The target is an NlpC/P60 domain-containing protein from Micromonosporaceae, possibly a single domain of it: MPADPPTAAQVLGVARRLHDVVYVWGGVSTYGIDCSGLVHLAWRRFGVRLPRDADDQARATTPLALGEERPGDLYFFARPGRGVHHIGFVSAYPGARRQMLHACYTRRRVIDEPLAGDRADTLVAVHRVSDGRVSALGAD

The starting binder is an antibody Fv: VH: EVQLVESGGGLVQPGGSLRLSCAASEITISDDNMRWVRQAPGKGLEWVSDIYKIGAIFYADSVKGRFSISRDNSKNTMYLQMSDLRAEDTAVYYCARASPSKDEGASVWGQGTTVTVSS VL: DIQMTQSPASLSASVGDRVTISCQASQDIDEYLNWYQHKPGRAPKLLIFDASKLHTGVPSRFSGSGSGTHFTLTISSLQPEDIATYYCLQVYSYPLTFGGGTKVEIK

Modelled complex:
């Protein structure tokens, strides 16, 4: 029998416990993790199997209007005309500045930080992991 | 051979509507980031809109709220629905694959379709 | 919005001449700049991407350079078929913005 779907807050809580885990390209473990690996691992803890790569994660999740994101939703980043190159968790309700929990190559670890500079400039989408993958009723 | 073919241009009065089509062959539109670019008579190129493989959509400020980009993957066709057309929308409209490098596919542009907005 | 200022607006040169076209960005765009060739009645054609990378099938007389805010397109030996208008396009962030174009003619 399928379990009740996790809340985005519960998944974000698991992701927050990975704070300071080392960035490793292709990593999906507590010994080393990359940007889409963090998302994959956090949702997998609750039996939700998202694809491994960020592009595929975008395809498997529901787009939202910018500004409607909630903690636990997903930010996606790309240069114009190019594929997604980065993903992270929305870590706070949008206010004056957006906040993201992500595995960061530049900082070499999982970190929760505001979107600034290049990240703010390359934000292309906000998505939600929908109930549709764990719900038979199609409420969304 | 990879081709993009625009259609649906024509003469329309101000305030009118047109839908442009961009039919693709030998590429799958759902696998690519796609773009509309236009050129008004005597002017330079102007970016109009992008639609991402993942579904994200962006518009130039000059067309926001009036133009809508979409695609029909079953027909391998991208669309630009233009509403509330104005004289400054008169242009040749090109569709293009947005990816610029061989790693993300070869650059492909259509030959253009002409939209004329005139009273 | 990132403003792209292209110069000169037009030029005339002889076959065999070295031609240089400039593009200036209003902010740092790293190397996220493309160059296009556009002949009347034809589709635009990508020449250079990522500031300096030659697109497949483009003659080696075309080259691009620059990063940050200043970029150039060079045609090392102008040929009659190079008569066209050349445009830079920043692909750093939305909205995408073209330069104003440089019309190249043969003397």
């Amino acid at each position: 029998m399928p379990a009740d779907p996790p809340t985005a807050a519960q998944v974000l809580g698991v992701a927050r416990r990975l704070h300071d885990v080392v960035y490793v390209w292709g990593g999906v473990s507590t010994y080393g993790i990359d940007c889409s690996g963090l998302v994959h691992l956090a949702w997998r803890r609750f039996g939700v199997r998202l694809p491994r790569d960020a592009d595929d994660q975008a395809r498997a999740t529901t787009p939202l209007a910018l500004g409607e994101e909630r903690p636990g939703d997903l930010y996606f980043f790309a240069r114009p005309g190019r594929g997604v190159h980065h993903i992270g968790f929305v870590s706070a309700y949008p206010g004056a500045r957006r906040q993201m929990l992500h595995a960061c190559y530049t900082r070499r670890r999982v970190i929760d930080e505001p979107l600034a500079g290049d990240r703010a400039d390359t934000l292309v989408a906000v998505h939600r992991v929908s109930d549709g993958r764990v719900s038979a009723l199609g409420a969304d | 051979e990879v081709q993009l073919v625009e259609s649906g241009g024509g003469l329309v009065q101000p305030g009118g509507s047109l839908r442009l089509s961009c039919a693709a062959s030998e590429i799958t539109i759902s696998d690519d980031n796609m773009r509309w670019v236009r050129q008004a008579p005597g002017k330079g190129l102007e970016w109009v809109s992008d639609i991402y493989k993942i579904g994200a959509i962006f518009y130039a400020d000059s067309v926001k709220g009036r133009f809508s980009i979409s695609r029909d993957n079953s027909k391998n066709t991208m669309y630009l629905q233009m509403s509330d057309l104005r004289a400054e929308d008169t242009a040749v409209y090109y569709c293009a694959r947005a990816s610029p490098s061989k790693d993300e596919g070869a650059s492909v542009w259509g030959q253009g379709t002409t939209v004329t907005v005139s009273s | 919005d990132i403003q792209m200022t292209q110069s000169p607006a037009s030029l005339s040169a002889s076959v065999g001449d070295r031609v240089t076209i400039s593009c200036q960005a209003s902010q740092d765009i790293d190397e996220y700049l493309n160059w296009y060739q556009h002949k009347p009645g034809r589709a635009p054609k990508l020449l250079i991407f990522d500031a300096s990378k030659l697109h497949t099938g483009v003659p080696s007389r075309f080259s691009g350079s620059g990063s940050g805010t200043h970029f150039t397109l060079t045609i090392s030996s102008l040929q009659p078929e190079d008569i066209a208008t050349y445009y830079c396009l920043q692909v750093y962030s939305y909205p995408l913005t073209f330069g104003g174009g440089t019309k190249v003619e043969i003397k």

The site centers on a target loop running from Ala78 to Val84, which presents Arg79, Pro80, Gly81 and Arg82. Nearby lie a helix bearing Asp55, Ala58 and Arg59, and a stretch from Asp118 to Val124. Binder residues always carry the prefix HC (heavy chain) or LC (light chain) and are numbered sequentially along each chain; residues without a prefix belong to the target.

Every structure described here, and every conclusion about binding, comes from computation rather than measurement. Each step alters the reference, the best design up to that point.

## Step 1: HC position 104

HC E104I is predicted to be strongly deleterious. In the starting design, HC Glu104 of CDR-H3 lies against Arg82. Isoleucine puts a branched hydrocarbon in place of an acid beside this positive group, which may be unfavorable. The variant yields no reliable model of the complex, so that explanation remains an inference. The starting design stays the reference.

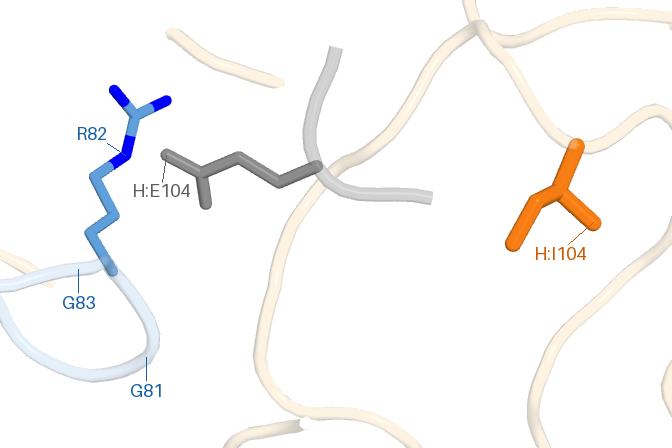
HC E104I is overlaid on the reference pose near Gly81, Arg82 and Gly83, with the old side chain gray, the new one orange and target residues blue. Dashes in these pictures mark polar contacts in a single prediction; the text goes by what most predictions agree on, which may be fewer bonds.

## Step 2: LC position 92

With LC Y92M, predicted binding is much weaker. LC Tyr92, in CDR-L3, rests against Arg79 and Asp121 and hydrogen-bonds to Arg79 through its backbone. Methionine retains the backbone but lacks the flat ring, a surface well suited to arginine. The ring probably matters, although the variant cannot be placed on the target with confidence. The replacement is dropped.

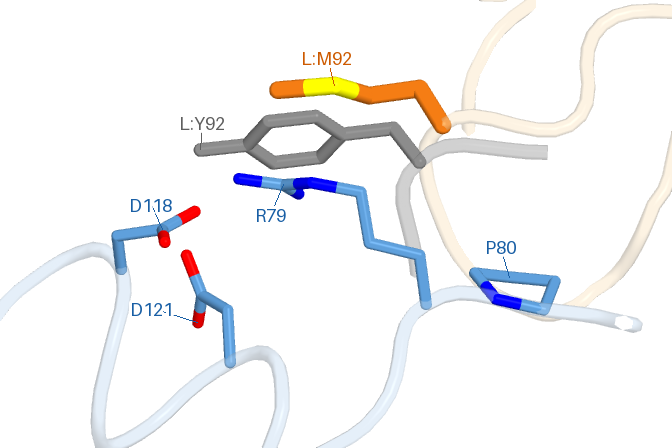
LC Y92M is shown with Arg79, Pro80, Asp118 and Asp121.

## Step 3: LC position 94

LC Y94H is predicted to boost binding. Both the old and the new ring pack against Pro80 from CDR-L3. Elsewhere, LC Ser93 comes into contact with Asp121, while HC Glu104 leaves Arg82. The smaller ring may let the loop settle differently, but the contacts do not clearly explain the gain. This variant becomes the reference.

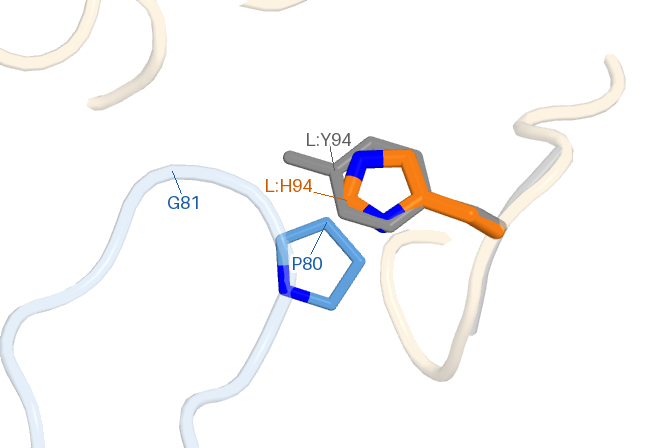
LC Y94H is shown beside Pro80 and Gly81.

## Step 4: LC positions 32 and 92

The pair LC Y32W/Y92F is predicted to be neutral. In CDR-L1, LC Trp32 lies against Arg79 as the tyrosine does. LC Phe92 preserves the packing and backbone hydrogen bond with Arg79, but gives up the contact and hydrogen bond that LC Tyr92 makes with Asp121 in the reference. Together with step 2, this suggests that the ring at LC 92 matters more than its hydroxyl. Neither replacement is kept.

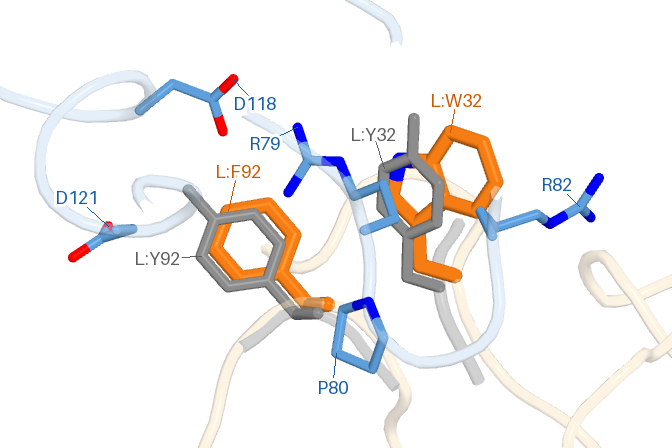
LC Y32W/Y92F is shown with Arg79, Pro80, Arg82, Asp118 and Asp121.

## Step 5: HC positions 52 and 58

After HC Y52L/F58Y, the modelled interaction gets far weaker. In the reference, both CDR-H2 residues touch Val124, and HC Tyr52 hydrogen-bonds to the backbone of Arg79. Leucine has no side-chain group for such a bond, while tyrosine at HC 58 adds a polar tip near a hydrophobic residue. No dependable complex emerges, and either change could be responsible. Both are discarded.

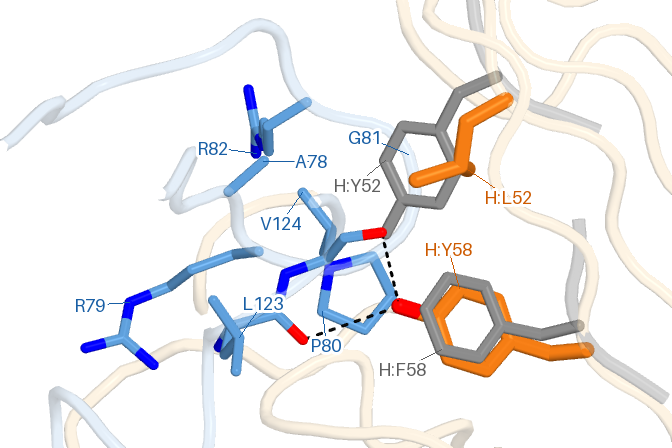
HC Y52L/F58Y is shown with target residues Ala78 to Arg82, Leu123 and Val124.

## Step 6: LC position 93

LC S93E is predicted to diminish binding sharply. LC Ser93 sits against Asp121, so glutamate would bring one negative charge close to another. Repulsion is a plausible cause, though the variant has no trustworthy bound structure in which to check it. The reference is unchanged.

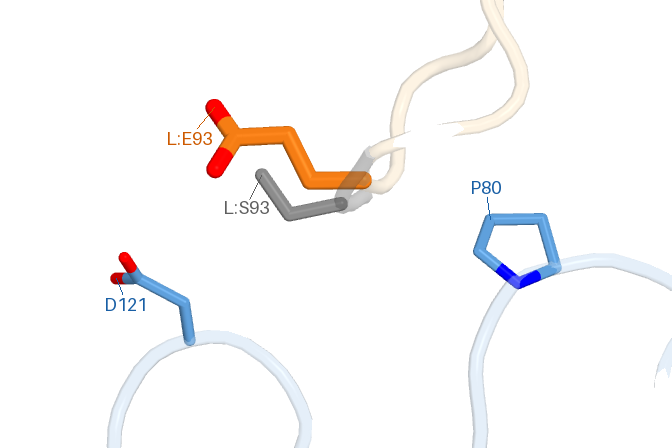
LC S93E is shown near Pro80 and Asp121.

## Step 7: HC position 54

Predicted binding is much weaker with HC I54M. HC Ile54 of CDR-H2 fits against Ala58 and Val84, a small hydrophobic patch. Methionine is also nonpolar, but it is longer, unbranched and more flexible, so shape may count here as much as hydrophobicity. The variant's position on the target is uncertain, and the isoleucine stays.

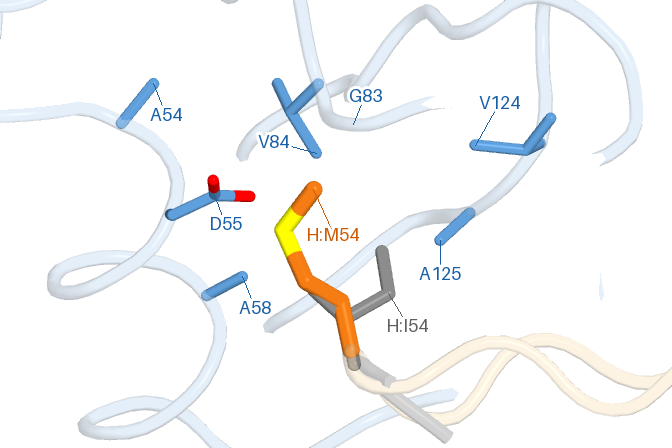
HC I54M is overlaid on the reference pose near Asp55, Ala58, Val84 and Val124.

## Step 8: HC position 99 and LC position 93

The combination HC S99D/LC S93Y is predicted to be beneficial. In CDR-H3, HC Ser99 touches Gly81, whereas HC Asp99 lies against Arg82 and forms a salt bridge with it. LC Tyr93 extends the serine's contact with Asp121 to Asp118 and Thr122, and hydrogen-bonds to Asp118. Unlike the glutamate of step 6, tyrosine offers this acidic patch a hydrogen-bond donor without a negative charge.

HC Tyr52 also shifts, leaving Val124 and the Arg79 backbone to pack on Gly81 and bond to its backbone. Both replacements make chemical sense, but their contributions cannot be separated. They enter the reference together.

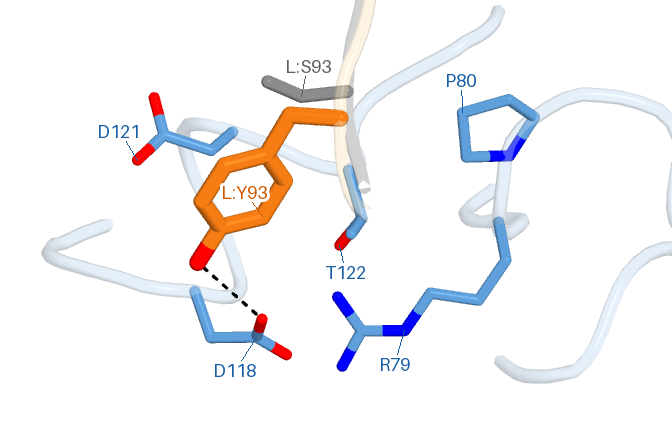
LC S93Y is shown with Arg79, Pro80, Asp118, Asp121 and Thr122.

## Step 9: LC positions 92 and 94

LC Y92Q/H94D is predicted to be strongly deleterious. It removes the ring of LC Tyr92 from Arg79 and that of LC His94 from Pro80, substituting polar side chains with less packing surface. The result agrees with a preference for an aromatic residue at LC 92, but with paired changes and no credible model of the complex, neither can be singled out. The pair is rejected.

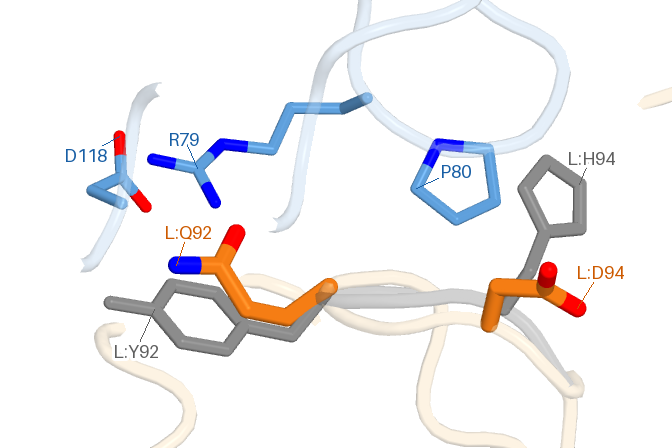
LC Y92Q/H94D is overlaid on the reference pose beside Arg79, Pro80 and Asp118.

## Step 10: LC position 32

With LC Y32D, the modelled interaction gets weaker. An acid might seem a natural partner for Arg79, yet the short LC Asp32 hardly reaches the residue against which the tyrosine packs. LC Tyr93 also loses its packing on Asp118. A broad ring apparently serves better here than an opposite charge that falls short. LC Tyr32 is retained.

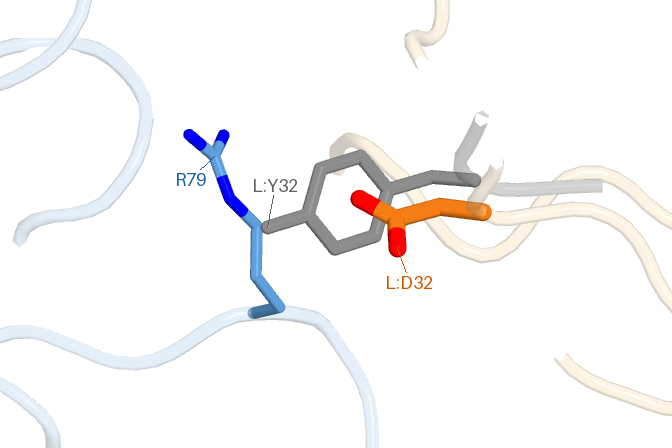
LC Y32D is shown beside Arg79.

## Step 11: LC positions 50 and 93

LC D50N/Y93F is predicted to diminish binding greatly. In CDR-L2, the salt bridge from LC Asp50 to Arg82 becomes a hydrogen bond from a neutral asparagine. LC Phe93 still touches Asp121 and Thr122 but, lacking the hydroxyl, loses Asp118. HC Pro100 also parts from Arg82, while HC Tyr52 gains contact with Pro80. Each small change removes a polar interaction or its charge, and either or both may account for the decline. Neither is carried forward.

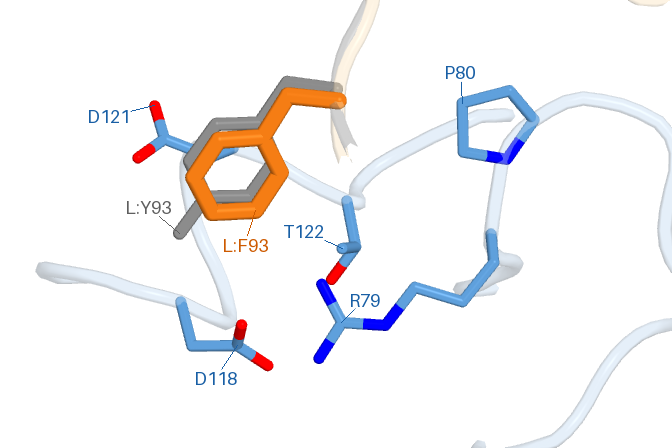
LC Y93F is shown with Arg79, Pro80, Asp118, Asp121 and Thr122.

## Step 12: HC positions 33 and 58

For HC N33Y/F58Y, predicted binding is far weaker. HC Asn33 of CDR-H1 hydrogen-bonds to the backbone of Gly81 and Arg82. The bulkier tyrosine packs against both but keeps only the bond to Arg82. HC Tyr58 trades packing on Val124 for a hydrogen bond to the Leu123 backbone.

Around them, HC Tyr52 moves from Gly81 back to Arg79 and Val124, and HC Lys53 loses its salt bridge with Asp55. The new contacts seem not to repay this disturbance. HC F58Y also appears in step 5, but never alone, so its own effect is unresolved. The reference stands.

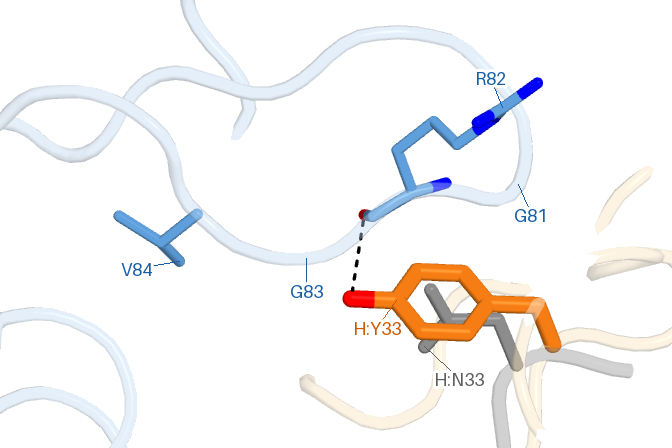
HC N33Y is shown with Gly81, Arg82, Gly83 and Val84.

## Step 13: LC position 32

On its own, LC Y32W is predicted to be neutral. The larger ring maintains the packing on Arg79 and also reaches Arg82, without an evident advantage. Read alongside step 10, this suggests that the position favors an aromatic face and accepts either size. The tyrosine remains.

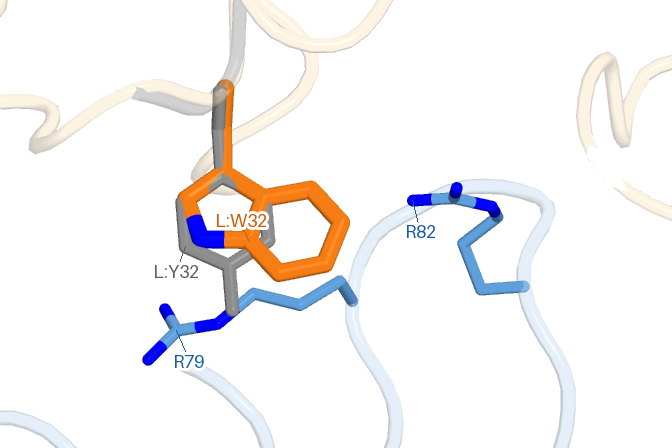
LC Y32W is shown with Arg79 and Arg82.

## Step 14: LC positions 91 and 96

LC V91D/L96V makes the modelled interaction stronger. In CDR-L3, LC Val91 only grazes Arg79 and Pro80, whereas LC Asp91 forms a salt bridge with Arg82. LC Val96 preserves the leucine's contact with Pro80 using a smaller side chain.

HC Asp99 gives up its own salt bridge to Arg82, so the arginine exchanges one partner for another. LC Tyr32 now touches Arg82, and HC Tyr52 gains packing on Pro80 and a hydrogen bond to the Arg79 backbone. A closer fit around the loop may explain the gain, although neither replacement is tested alone. Both are adopted.

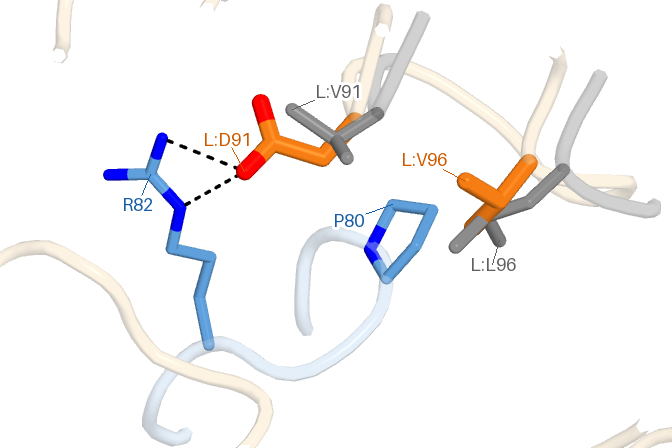
LC V91D/L96V is shown with Pro80 and Arg82.

## The resulting design

The best design carries HC S99D and LC V91D/S93Y/Y94H/L96V. Its interface is modelled with confidence, and its predicted binding is much stronger than that of the starting Fv.

Its sequence is: VH: EVQLVESGGGLVQPGGSLRLSCAASEITISDDNMRWVRQAPGKGLEWVSDIYKIGAIFYADSVKGRFSISRDNSKNTMYLQMSDLRAEDTAVYYCARADPSKDEGASVWGQGTTVTVSS VL: DIQMTQSPASLSASVGDRVTISCQASQDIDEYLNWYQHKPGRAPKLLIFDASKLHTGVPSRFSGSGSGTHFTLTISSLQPEDIATYYCLQDYYHPVTFGGGTKVEIK

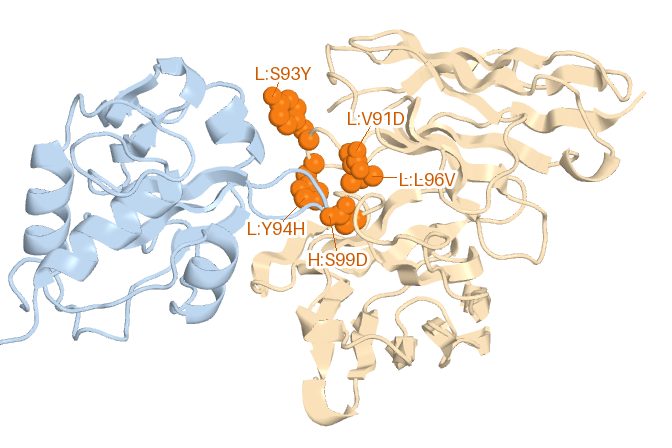
The whole final complex is shown with the target pale blue, the binder pale orange and the side chains that differ from the start as orange spheres.

## What the target asks of a binder

The predictions favor a binder that surrounds the Arg79 to Arg82 loop and treats its arginines differently. Arg79 suits aromatic rings at LC 32 and LC 92. Arg82 suits acids, with LC Asp50 and LC Asp91 forming salt bridges and HC Asp99 and HC Pro100 packing alongside. Between the arginines, Pro80 is covered by LC His94 and LC Val96, while HC Asn33 and HC Tyr52 hydrogen-bond to the loop's backbone.

At the edges, the favored design offers LC Tyr93 to Asp118, Asp121 and Thr122, and HC Lys53 to Asp55. It places the branched HC Ile54 against Ala58 and Val84, and HC Phe58 against Val124.

The predictions argue against nonaromatic residues at LC 32 or LC 92, an acid at LC 93, methionine at HC 54 and, at least in the starting design, isoleucine at HC 104. They also counsel caution in removing the LC Asp50 charge or the LC Tyr93 hydroxyl, and in replacing HC Asn33, HC Tyr52 or HC Phe58, although that evidence comes only from paired replacements.